A nanobody against an Mth938-like domain-containing protein

The starting design is a nanobody of 115 residues that sits against a helix, a short loop and a strand of its target, an Mth938-like domain-containing protein from an unclassified Kangiella. All structures and binding outcomes described here are computed, not measured.

Target sequence: MNSYDNSKIIINGVSYSEPIAINGEKIITNSAIPAIKDMSIKDLKSLGFSDYEVVLLGTGNTLEFPDWELVEEAQCLGTPLEIMNTGAACRTFAILAGEGRKVLAILQP

Starting nanobody: EVQLVESGGGLVQAGESLRLSCAASGSVAGMLLLGWYRQPPGKQREGVAAILLLGSKMYAESVKGRFAISKANAKNTVYLQMNSLRPEDTAVYYCKVIWQKKEYWGQGTQVTVSS

A model of the two together, with the target as the first chain:
């Protein structure tokens, strides 16, 4: 069960205070995930962005938008990049993954 | 192919409101980005507000709290409610969508805010 509390991301009872990425199969821990304002299309591609039906970007306690150019570049590649606070991202991930959809969640604490 | 037609621009005084409409020739429900952009006189076009596929809304910092983007799927229309207008909001406003890896732009509507 994935949740977000006190700026910590909780995956199957394990607490993470650093950015992580998850898909329906595993936690992706071998990639550096930059801050929202430093994220580039290259960072998204390194996480396999194009392999997913949708990519959720959880921005921490409050909603924070990356550069407009990143969002536009991502959407023009055809995989939706969706931006929300991390709690909302965890809830949306659970719904989409539970429906069997191929979803990536990139979560800031 | 998507065609976009903006309307609702005009001349207003500072502090007043305008509502822009963008009518799309197709369904807006599946578009990855529905947005409003503007080009101030002598400046490059810049993002103002956008709705993403799952309903998240982005705003330029300069318009946060004053502008609100919305859509009506039944009417295939995107709106921009612009409140507390300032002279620096003067620009040609463009509707944009991203669908099937392509960008589509409207023709633009002029908004002029006098002091």
């Amino acid at each position: 069960m994935n949740s977000y509390d006190n700026s910590k991301i909780i995956i199957n009872g394990v607490s993470y205070s650093e950015p992580i990425a998850i898909n329906g199969e595993k936690i992706i821990t071998n990639s550096a995930i930059p801050a929202i304002k430093d994220m580039s299309i290259k960072d998204l591609k390194s996480l396999g962005f194009s392999d997913y039906e949708v990519v959720l970007l959880g921005t921490g306690n409050t909603l924070e938008f990356p550069d407009w150019e990143l969002v536009e570049e991502a959407q023009c590649l055809g995989t939706p990049l969706e931006i929300m606070n991390t709690g909302a991202a965890c809830r949306t991930f659970a719904i989409l993954a539970g429906e069997g959809r191929k979803v990536l969640a990139i979560l800031q604490p | 192919e998507v065609q976009l037609v903006e309307s609702g621009g005009g001349l207003v005084q500072a502090g007043e409101s305008l509502r822009l409409s963008c009518a799309a020739s197709g369904s807006v429900a599946g578009m990855l980005l529905l947005g409003w952009y503007r080009q101030p006189p002598g400046k490059q076009r810049e993002g103002v507000a956008a709705i993403l596929l799952l309903g998240s809304k982005m705003y330029a910092e300069s318009v946060k709290g004053r502008f609100a983007i919305s859509k009506a799927n039944a009417k295939n229309t995107v709106y921009l409610q612009m409140n507390s207008l300032r002279p620096e909001d003067t620009a040609v406003y463009y509707c944009k969508v991203i669908w099937q890896k392509k960008e589509y732009w409207g023709q633009g509507t002029q908004v002029t805010v006098s002091s």

Residues are numbered sequentially along each chain, without an antibody numbering scheme. The binder's CDR2 runs beside the target strand, hydrogen bonding to Glu82 and Ile83, while Leu32 of CDR1 covers the place where the target helix gives way to the loop. On the helix, target Trp68 meets binder Tyr37, Ala50 and Met58, and target Glu72 pairs with framework Tyr37 and with Lys96 of CDR3. Each variant is made from the best design so far, called the parent, and is compared with it.

With Leu53 to Met and Met58 to Leu, both in CDR2, the binder is predicted to hold the target about as tightly as before. Met53 keeps the packing on target Pro80 and the backbone hydrogen bond to Glu82, and Leu58 still lies against target Phe65, Trp68 and Val71. Elsewhere, binder Tyr37 gains a hydrogen bond and Leu32 loses one. Exchanging these similarly sized hydrophobic residues seems tolerated, but neither mutation is kept.

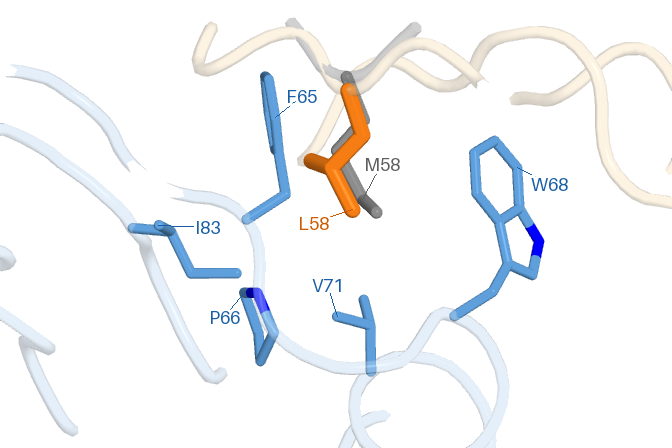
Met58 to Leu near target Phe65, Trp68 and Val71, with the old side chain in gray, the new one in orange and target residues in blue. In every panel, a dashed line is a polar contact in that particular model; some don't hold up in repeat predictions, and the text doesn't count them.

As a result of Lys96 to Thr in CDR3, much predicted affinity is lost. Lysine forms a salt bridge with target Glu72, whereas the short, neutral threonine makes no lasting contact. Binder Glu103 also ends up close to Glu72, so the mutation probably both removes an attraction and leaves like charges facing each other. The parent keeps Lys96.

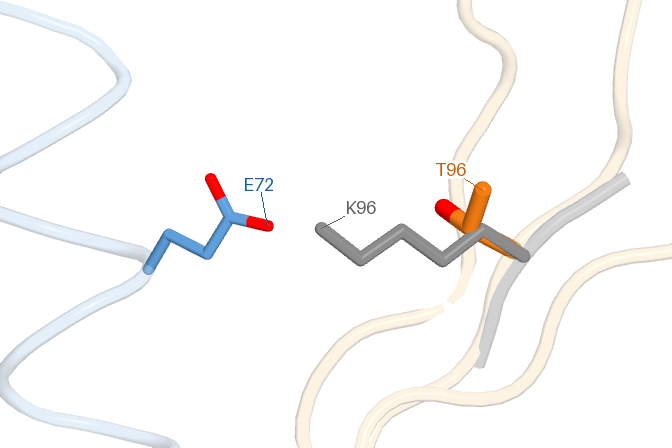
Lys96 to Thr beside target Glu72.

Leu32 to Val in CDR1, with Lys57 to Ile in CDR2, leaves the nanobody about as good a binder in the model. Valine still rests on target Gln75 and Pro80, although the contact with Gly78 and the backbone hydrogen bond to Gln75 disappear. Binder residue 57 only grazes the target in either form. A smaller hydrophobic group appears adequate at position 32, and the parent is unchanged.

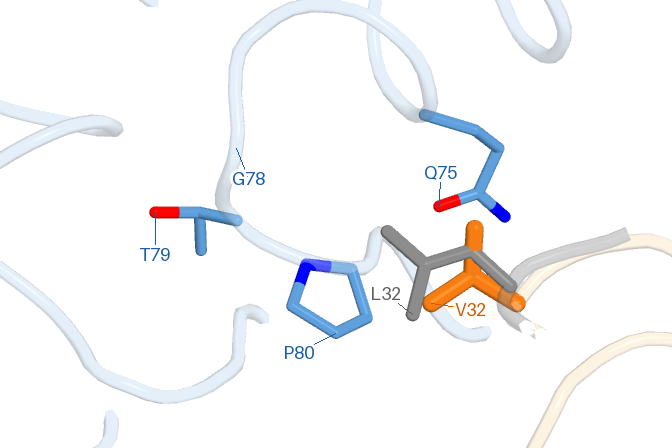
Leu32 to Val beside target Gln75, Gly78, Thr79 and Pro80.

The next variant carries Lys96 to His: predicted binding deteriorates relative to the parent. The salt bridge to target Glu72 gives way to a glancing contact, and a new hydrogen bond from binder Ser56 to target Glu82 does not make up the difference. Histidine is shorter than lysine and mostly uncharged at neutral pH, which probably makes it a poorer partner for the carboxylate. It is not kept.

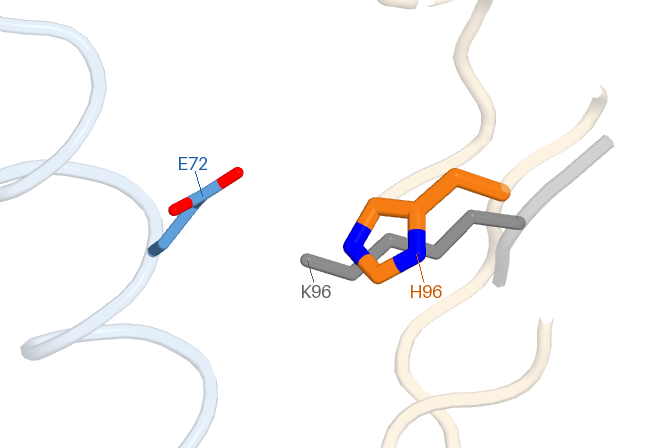
Lys96 to His beside target Glu72.

When it comes to Lys96 to Asn together with Lys101 to Asn, both in CDR3, modelled binding gets far worse. In the parent, these lysines pair with target Glu72 and lie across target Cys76, Leu77 and Gly78, respectively. The variant cannot be placed reliably on the target, so its contacts are unknown, and it is dropped. Loss of the salt bridge is a likely contributor, but the share due to position 101 cannot be separated.

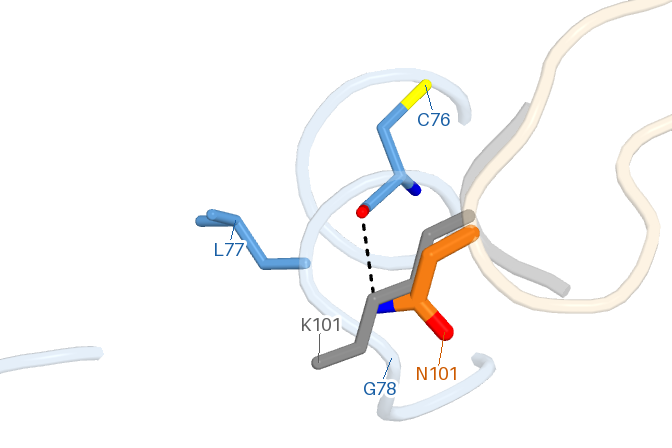
Lys101 to Asn, shown with target Cys76, Leu77 and Gly78.

Leu54 to Ile in the binder's CDR2, with Gln100 to Gly in CDR3, strengthens predicted binding. Isoleucine, like leucine, leans on target Glu82 and bonds to it through the backbone, and binder residue 100 has no persistent contact before or after. The differences lie nearby: binder Ser56 gains hydrogen bonds to Glu82, and Met58 takes over from Leu52 against target Ile83. CDR2 may be settling better along the strand, though neither mutation can be credited alone. Both pass into the new parent.

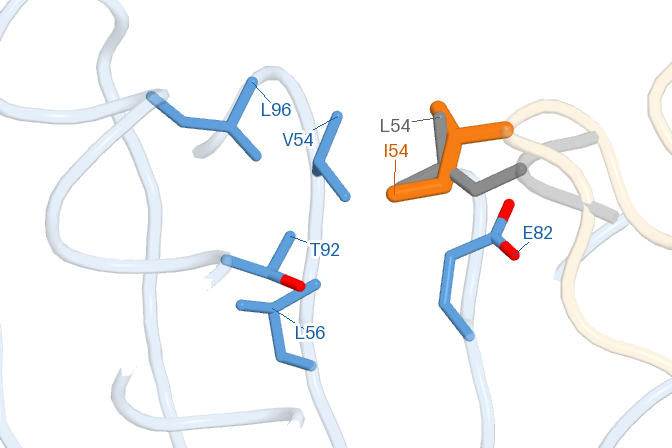
Binder Leu54 to Ile near target Val54, Leu56, Glu82, Thr92 and Leu96.

With Lys96 to His and Ile98 to Leu in CDR3, the binder is expected to hold the target far less tightly. The parent's Ile98 lies against Glu72, Gln75 and Cys76 of the target helix, next to the salt bridge, while the variant has no dependable bound arrangement. Histidine was already unfavorable in the earlier parent, and the different branching of leucine may add to the cost. Neither is retained.

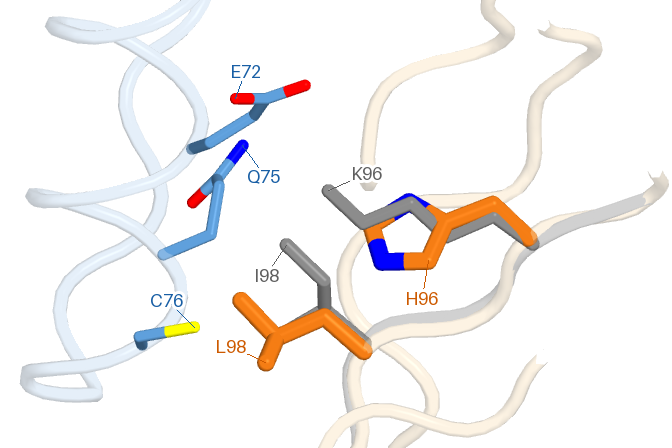
Ile98 to Leu and Lys96 to His, laid onto the parent's pose, with target Glu72, Gln75 and Cys76.

As a result of Leu32 to Ser and Leu33 to Thr in CDR1, computed affinity falls sharply. Leu32 covers target Gln75, Gly78 and Pro80, and Leu33 brushes the helix, but neither replacement stays in contact. CDR2 is affected too, with binder Ser56 losing its backbone hydrogen bond to target Glu82. Small polar side chains probably cannot supply the nonpolar surface that seats CDR1, and the parent keeps both leucines.

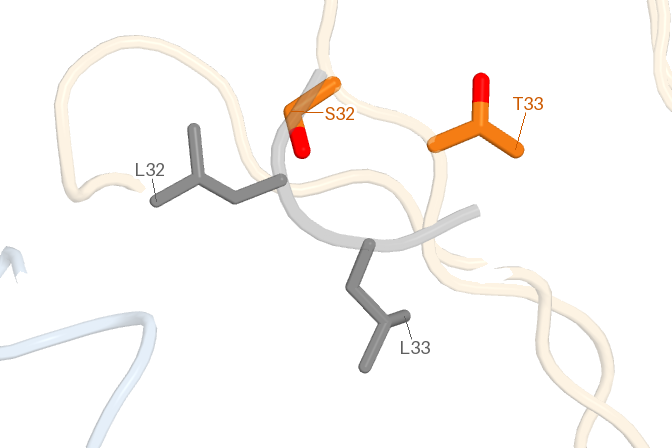
Leu32 to Ser and Leu33 to Thr, with the parent laid onto the variant's pose.

Leu52 to Phe and Ser56 to Asn, both in CDR2, leave the nanobody a weaker binder by prediction. The phenyl ring keeps target Val71 and reaches Phe65 and Ile83, but gives up Glu82. Asn56 preserves the hydrogen bond to the backbone of target Ile83 while losing those that serine makes to Glu82, and binder Leu32 loses its bond to target Gln75. The wider packing apparently does not repay the lost polar contacts, and the variant is set aside.

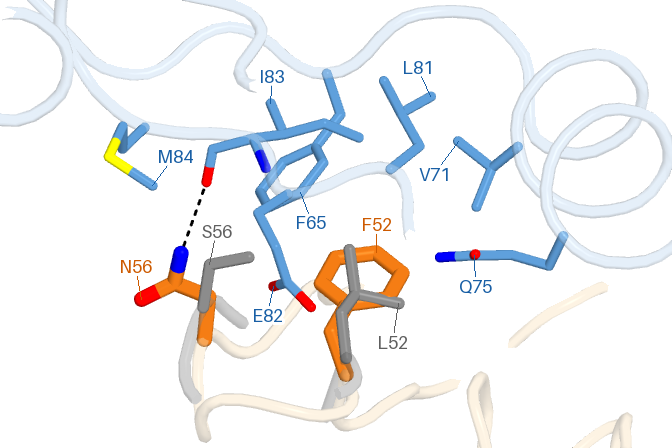
Leu52 to Phe and Ser56 to Asn near target Phe65, Val71, Glu82 and Ile83.

The next variant pairs Leu32 to Ile with Ser56 to Val: predicted binding deteriorates greatly, and the parent stands. No trustworthy placement emerges, so only the old contacts offer clues. Valine lacks the hydroxyl that serine presents to the target strand at Glu82 and Ile83, and isoleucine changes the shape resting on target Gln75 and Pro80. Since position 32 tolerated valine earlier, the missing hydroxyl is the likelier cause, though it is not tested alone.

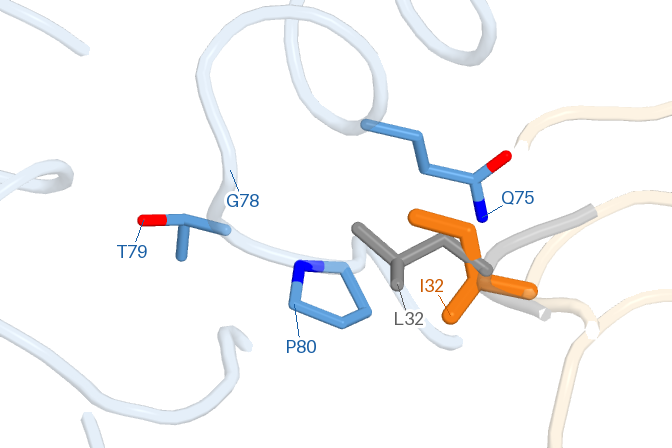
Leu32 to Ile, shown with target Gln75, Gly78, Thr79 and Pro80.

For Ala50 to Gly in CDR2 combined with Lys96 to Glu in CDR3, modelled binding gets much worse. Glycine removes the methyl group that touches target Trp68, and glutamate puts a negative charge where lysine pairs with target Glu72. Repulsion between the acids is a plausible reason, but the variant's position on the target is too uncertain to show it. Both mutations are discarded.

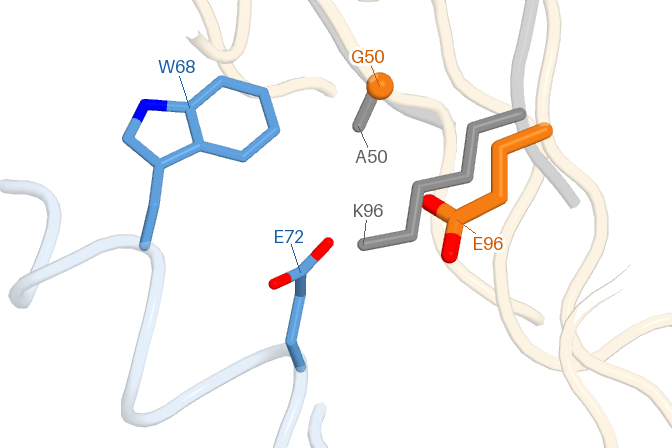
Lys96 to Glu and Ala50 to Gly, shown with target Trp68 and Glu72.

Leu33 to Phe in CDR1, with Gly100 to Glu in CDR3, weakens predicted binding. Where leucine only skims the helix, phenylalanine presses on target Trp68, Val71, Glu72 and Gln75, and binder residue 100 still has no lasting contact. The contacts do not explain the decline. The ring may crowd the helix, or glutamate may disturb a loop shape that glycine allows. The parent is retained.

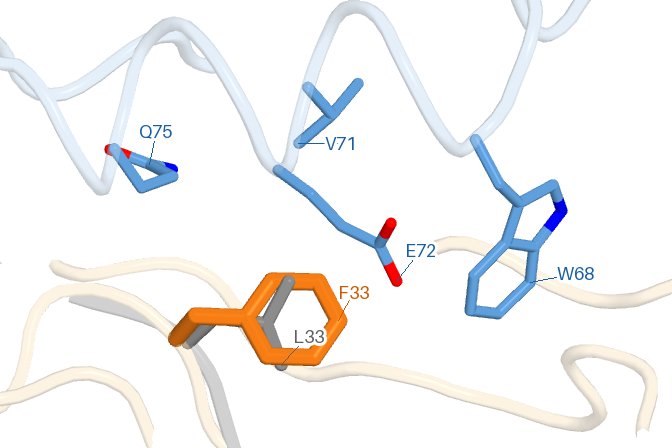
Leu33 to Phe beside target Trp68, Val71, Glu72 and Gln75.

With Leu32 to Arg in CDR1, and Ile54 to Phe and Lys57 to Ala in CDR2, the binder is predicted to hold the target more tightly. Phe54 keeps the backbone hydrogen bond to target Glu82 and extends onto target Val54, Leu56 and Thr92, a largely nonpolar patch suited to an aromatic ring. Arg32 preserves leucine's packing and bonds to the backbone of target Gln75 and Gly78, while Ala57 remains peripheral. The ring's reach is an attractive explanation, although the mutations arrive together. All three enter the new parent.

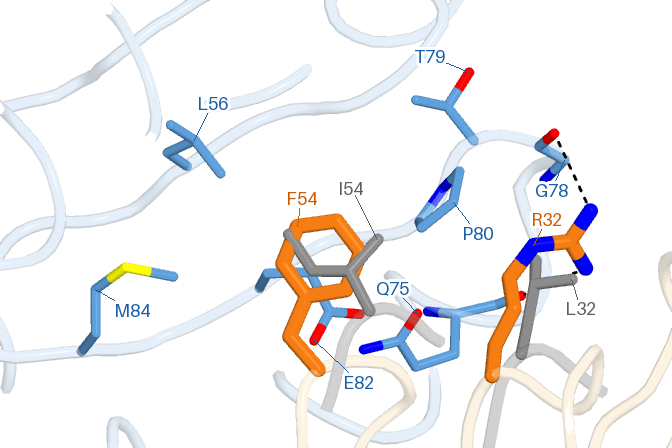
Ile54 to Phe and Leu32 to Arg near target Leu56, Gln75, Gly78, Pro80 and Glu82.

As a result of Arg32 to Asn, Ala50 to Val and Ile98 to Thr, one in each CDR, a great deal of predicted affinity is lost. Asn32 still hydrogen bonds to target Gln75 but no longer reaches Gly78, and Val50 stays on target Trp68, whose hydrogen bond with binder Tyr37 disappears. Thr98 scarcely meets target Gln75, where isoleucine covers Glu72, Gln75 and Cys76. Thinner packing along the helix may account for the loss, and none of the mutations is kept.

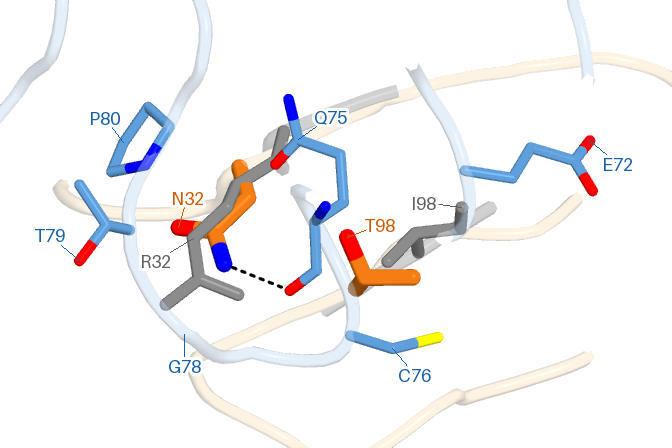
Arg32 to Asn and Ile98 to Thr near target Glu72, Gln75, Cys76, Gly78 and Pro80.

Lys101 to Arg in CDR3 leaves the nanobody a roughly equal binder in the model. Lysine lies against target Leu77 and Gly78, whereas arginine keeps the Gly78 contact and hydrogen bonds to the backbone of Leu77. Either long, positively charged side chain seems to suit the end of this helix, and the parent keeps lysine.

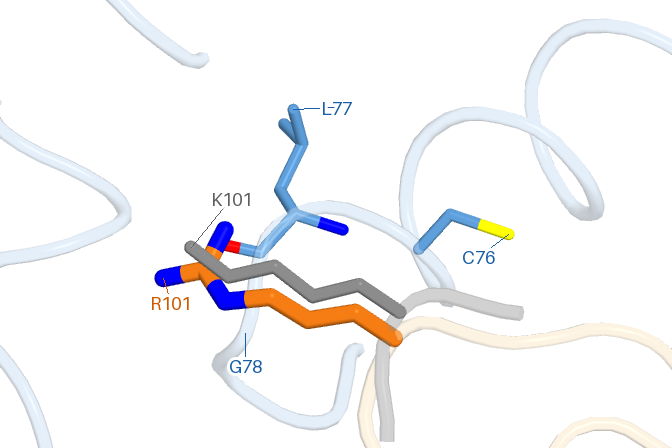
Lys101 to Arg beside target Cys76, Leu77 and Gly78.

Another CDR3 variant carries Glu103 to Lys: predicted binding holds about steady. Glutamate only grazes target Cys76, and lysine rests on it more fully. That a charge reversal matters so little suggests that the preference for positive charge at binder position 96 is local and does not extend across CDR3. The mutation is not carried forward.

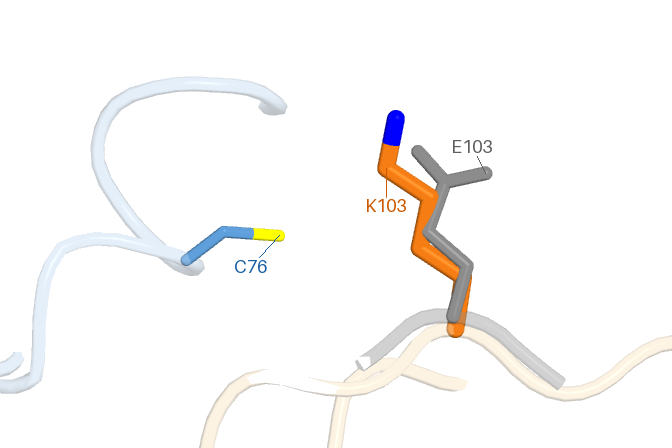
Glu103 to Lys beside target Cys76.

When it comes to Arg32 to Leu, which restores the original CDR1 residue, modelled binding gets better. Leucine gives up arginine's hydrogen bonds to the target backbone, but covers the same Gln75, Gly78 and Pro80 and bonds to Gln75 through its own backbone. Binder Leu52 also shifts from target Phe65 back to Val71. A compact hydrophobic group may fit here at less cost than a flexible charged one. The result suggests that the earlier gain came from Phe54, Ala57 or both, and this variant becomes the parent.

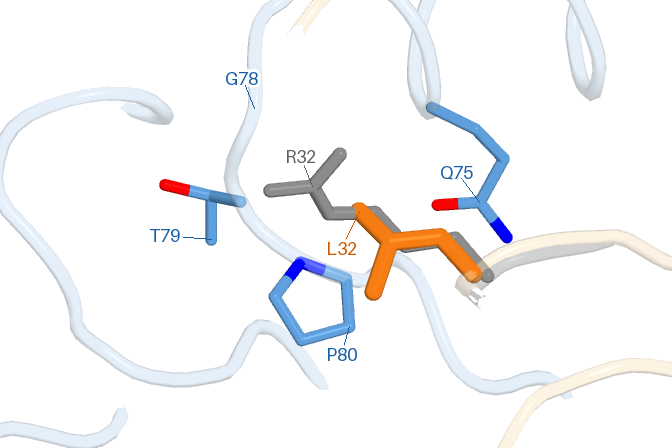
Arg32 to Leu beside target Gln75, Gly78, Thr79 and Pro80.

Leu33 to Phe in CDR1, with Phe54 to Leu and Ala57 to Thr in CDR2, greatly weakens predicted binding. Binder Leu54 holds on to target Glu82 but loses the ring's contacts with target Val54, Leu56, Thr92 and Leu96. Phe33 again presses on the helix, and Thr57, like alanine, only brushes target Phe65. Uncovering the nonpolar patch probably matters, though Phe33 appeared in an earlier unfavorable variant and may share the blame. The parent stands.

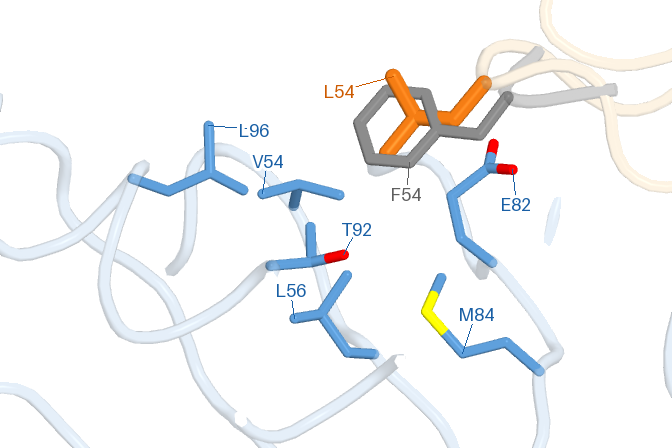
Binder Phe54 to Leu near target Val54, Leu56, Glu82, Thr92 and Leu96.

The best design overall is the parent obtained by restoring Leu32. It differs from the start by Leu54 to Phe, Lys57 to Ala and Gln100 to Gly, and is predicted to bind far better, with a confidently modelled interface.

Final nanobody: EVQLVESGGGLVQAGESLRLSCAASGSVAGMLLLGWYRQPPGKQREGVAAILLFGSAMYAESVKGRFAISKANAKNTVYLQMNSLRPEDTAVYYCKVIWGKKEYWGQGTQVTVSS

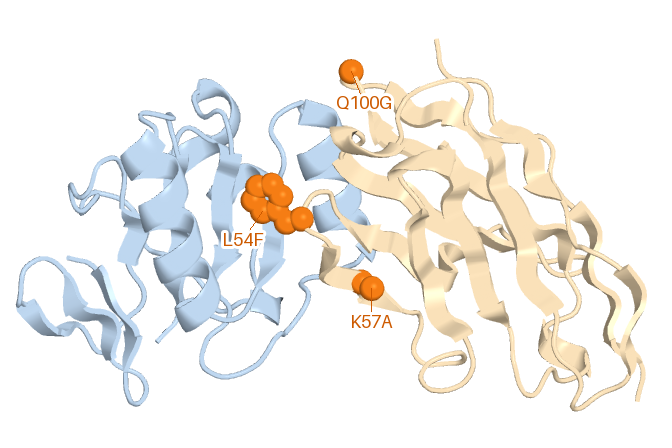
The whole final complex, with the target in pale blue, the binder in pale orange and the side chains that differ from the start as orange spheres.

Along the target helix, the predictions favor lysine at binder position 96 to pair with Glu72, since every variant that replaces it fares worse. Around that salt bridge, the best design keeps Tyr37, the small Ala50 and the hydrophobic Ile98. Along the target strand, the predictions favor a CDR2 that preserves its backbone hydrogen bonds to Glu82, with a small hydroxyl side chain at binder position 56 and an aromatic ring at 54 reaching target Val54, Leu56, Thr92 and Leu96. Over target Gln75 and Pro80, they prefer leucine to arginine at binder position 32.

Binder positions 53, 57, 58, 101 and 103 appear to accept some variation. The predictions disfavor neutral or acidic residues at 96 and, on the less direct evidence of combined mutations, small polar residues at 32, 33 and 98, replacement of Ser56, and phenylalanine at 33 or 52, where added contact comes with weaker predicted binding.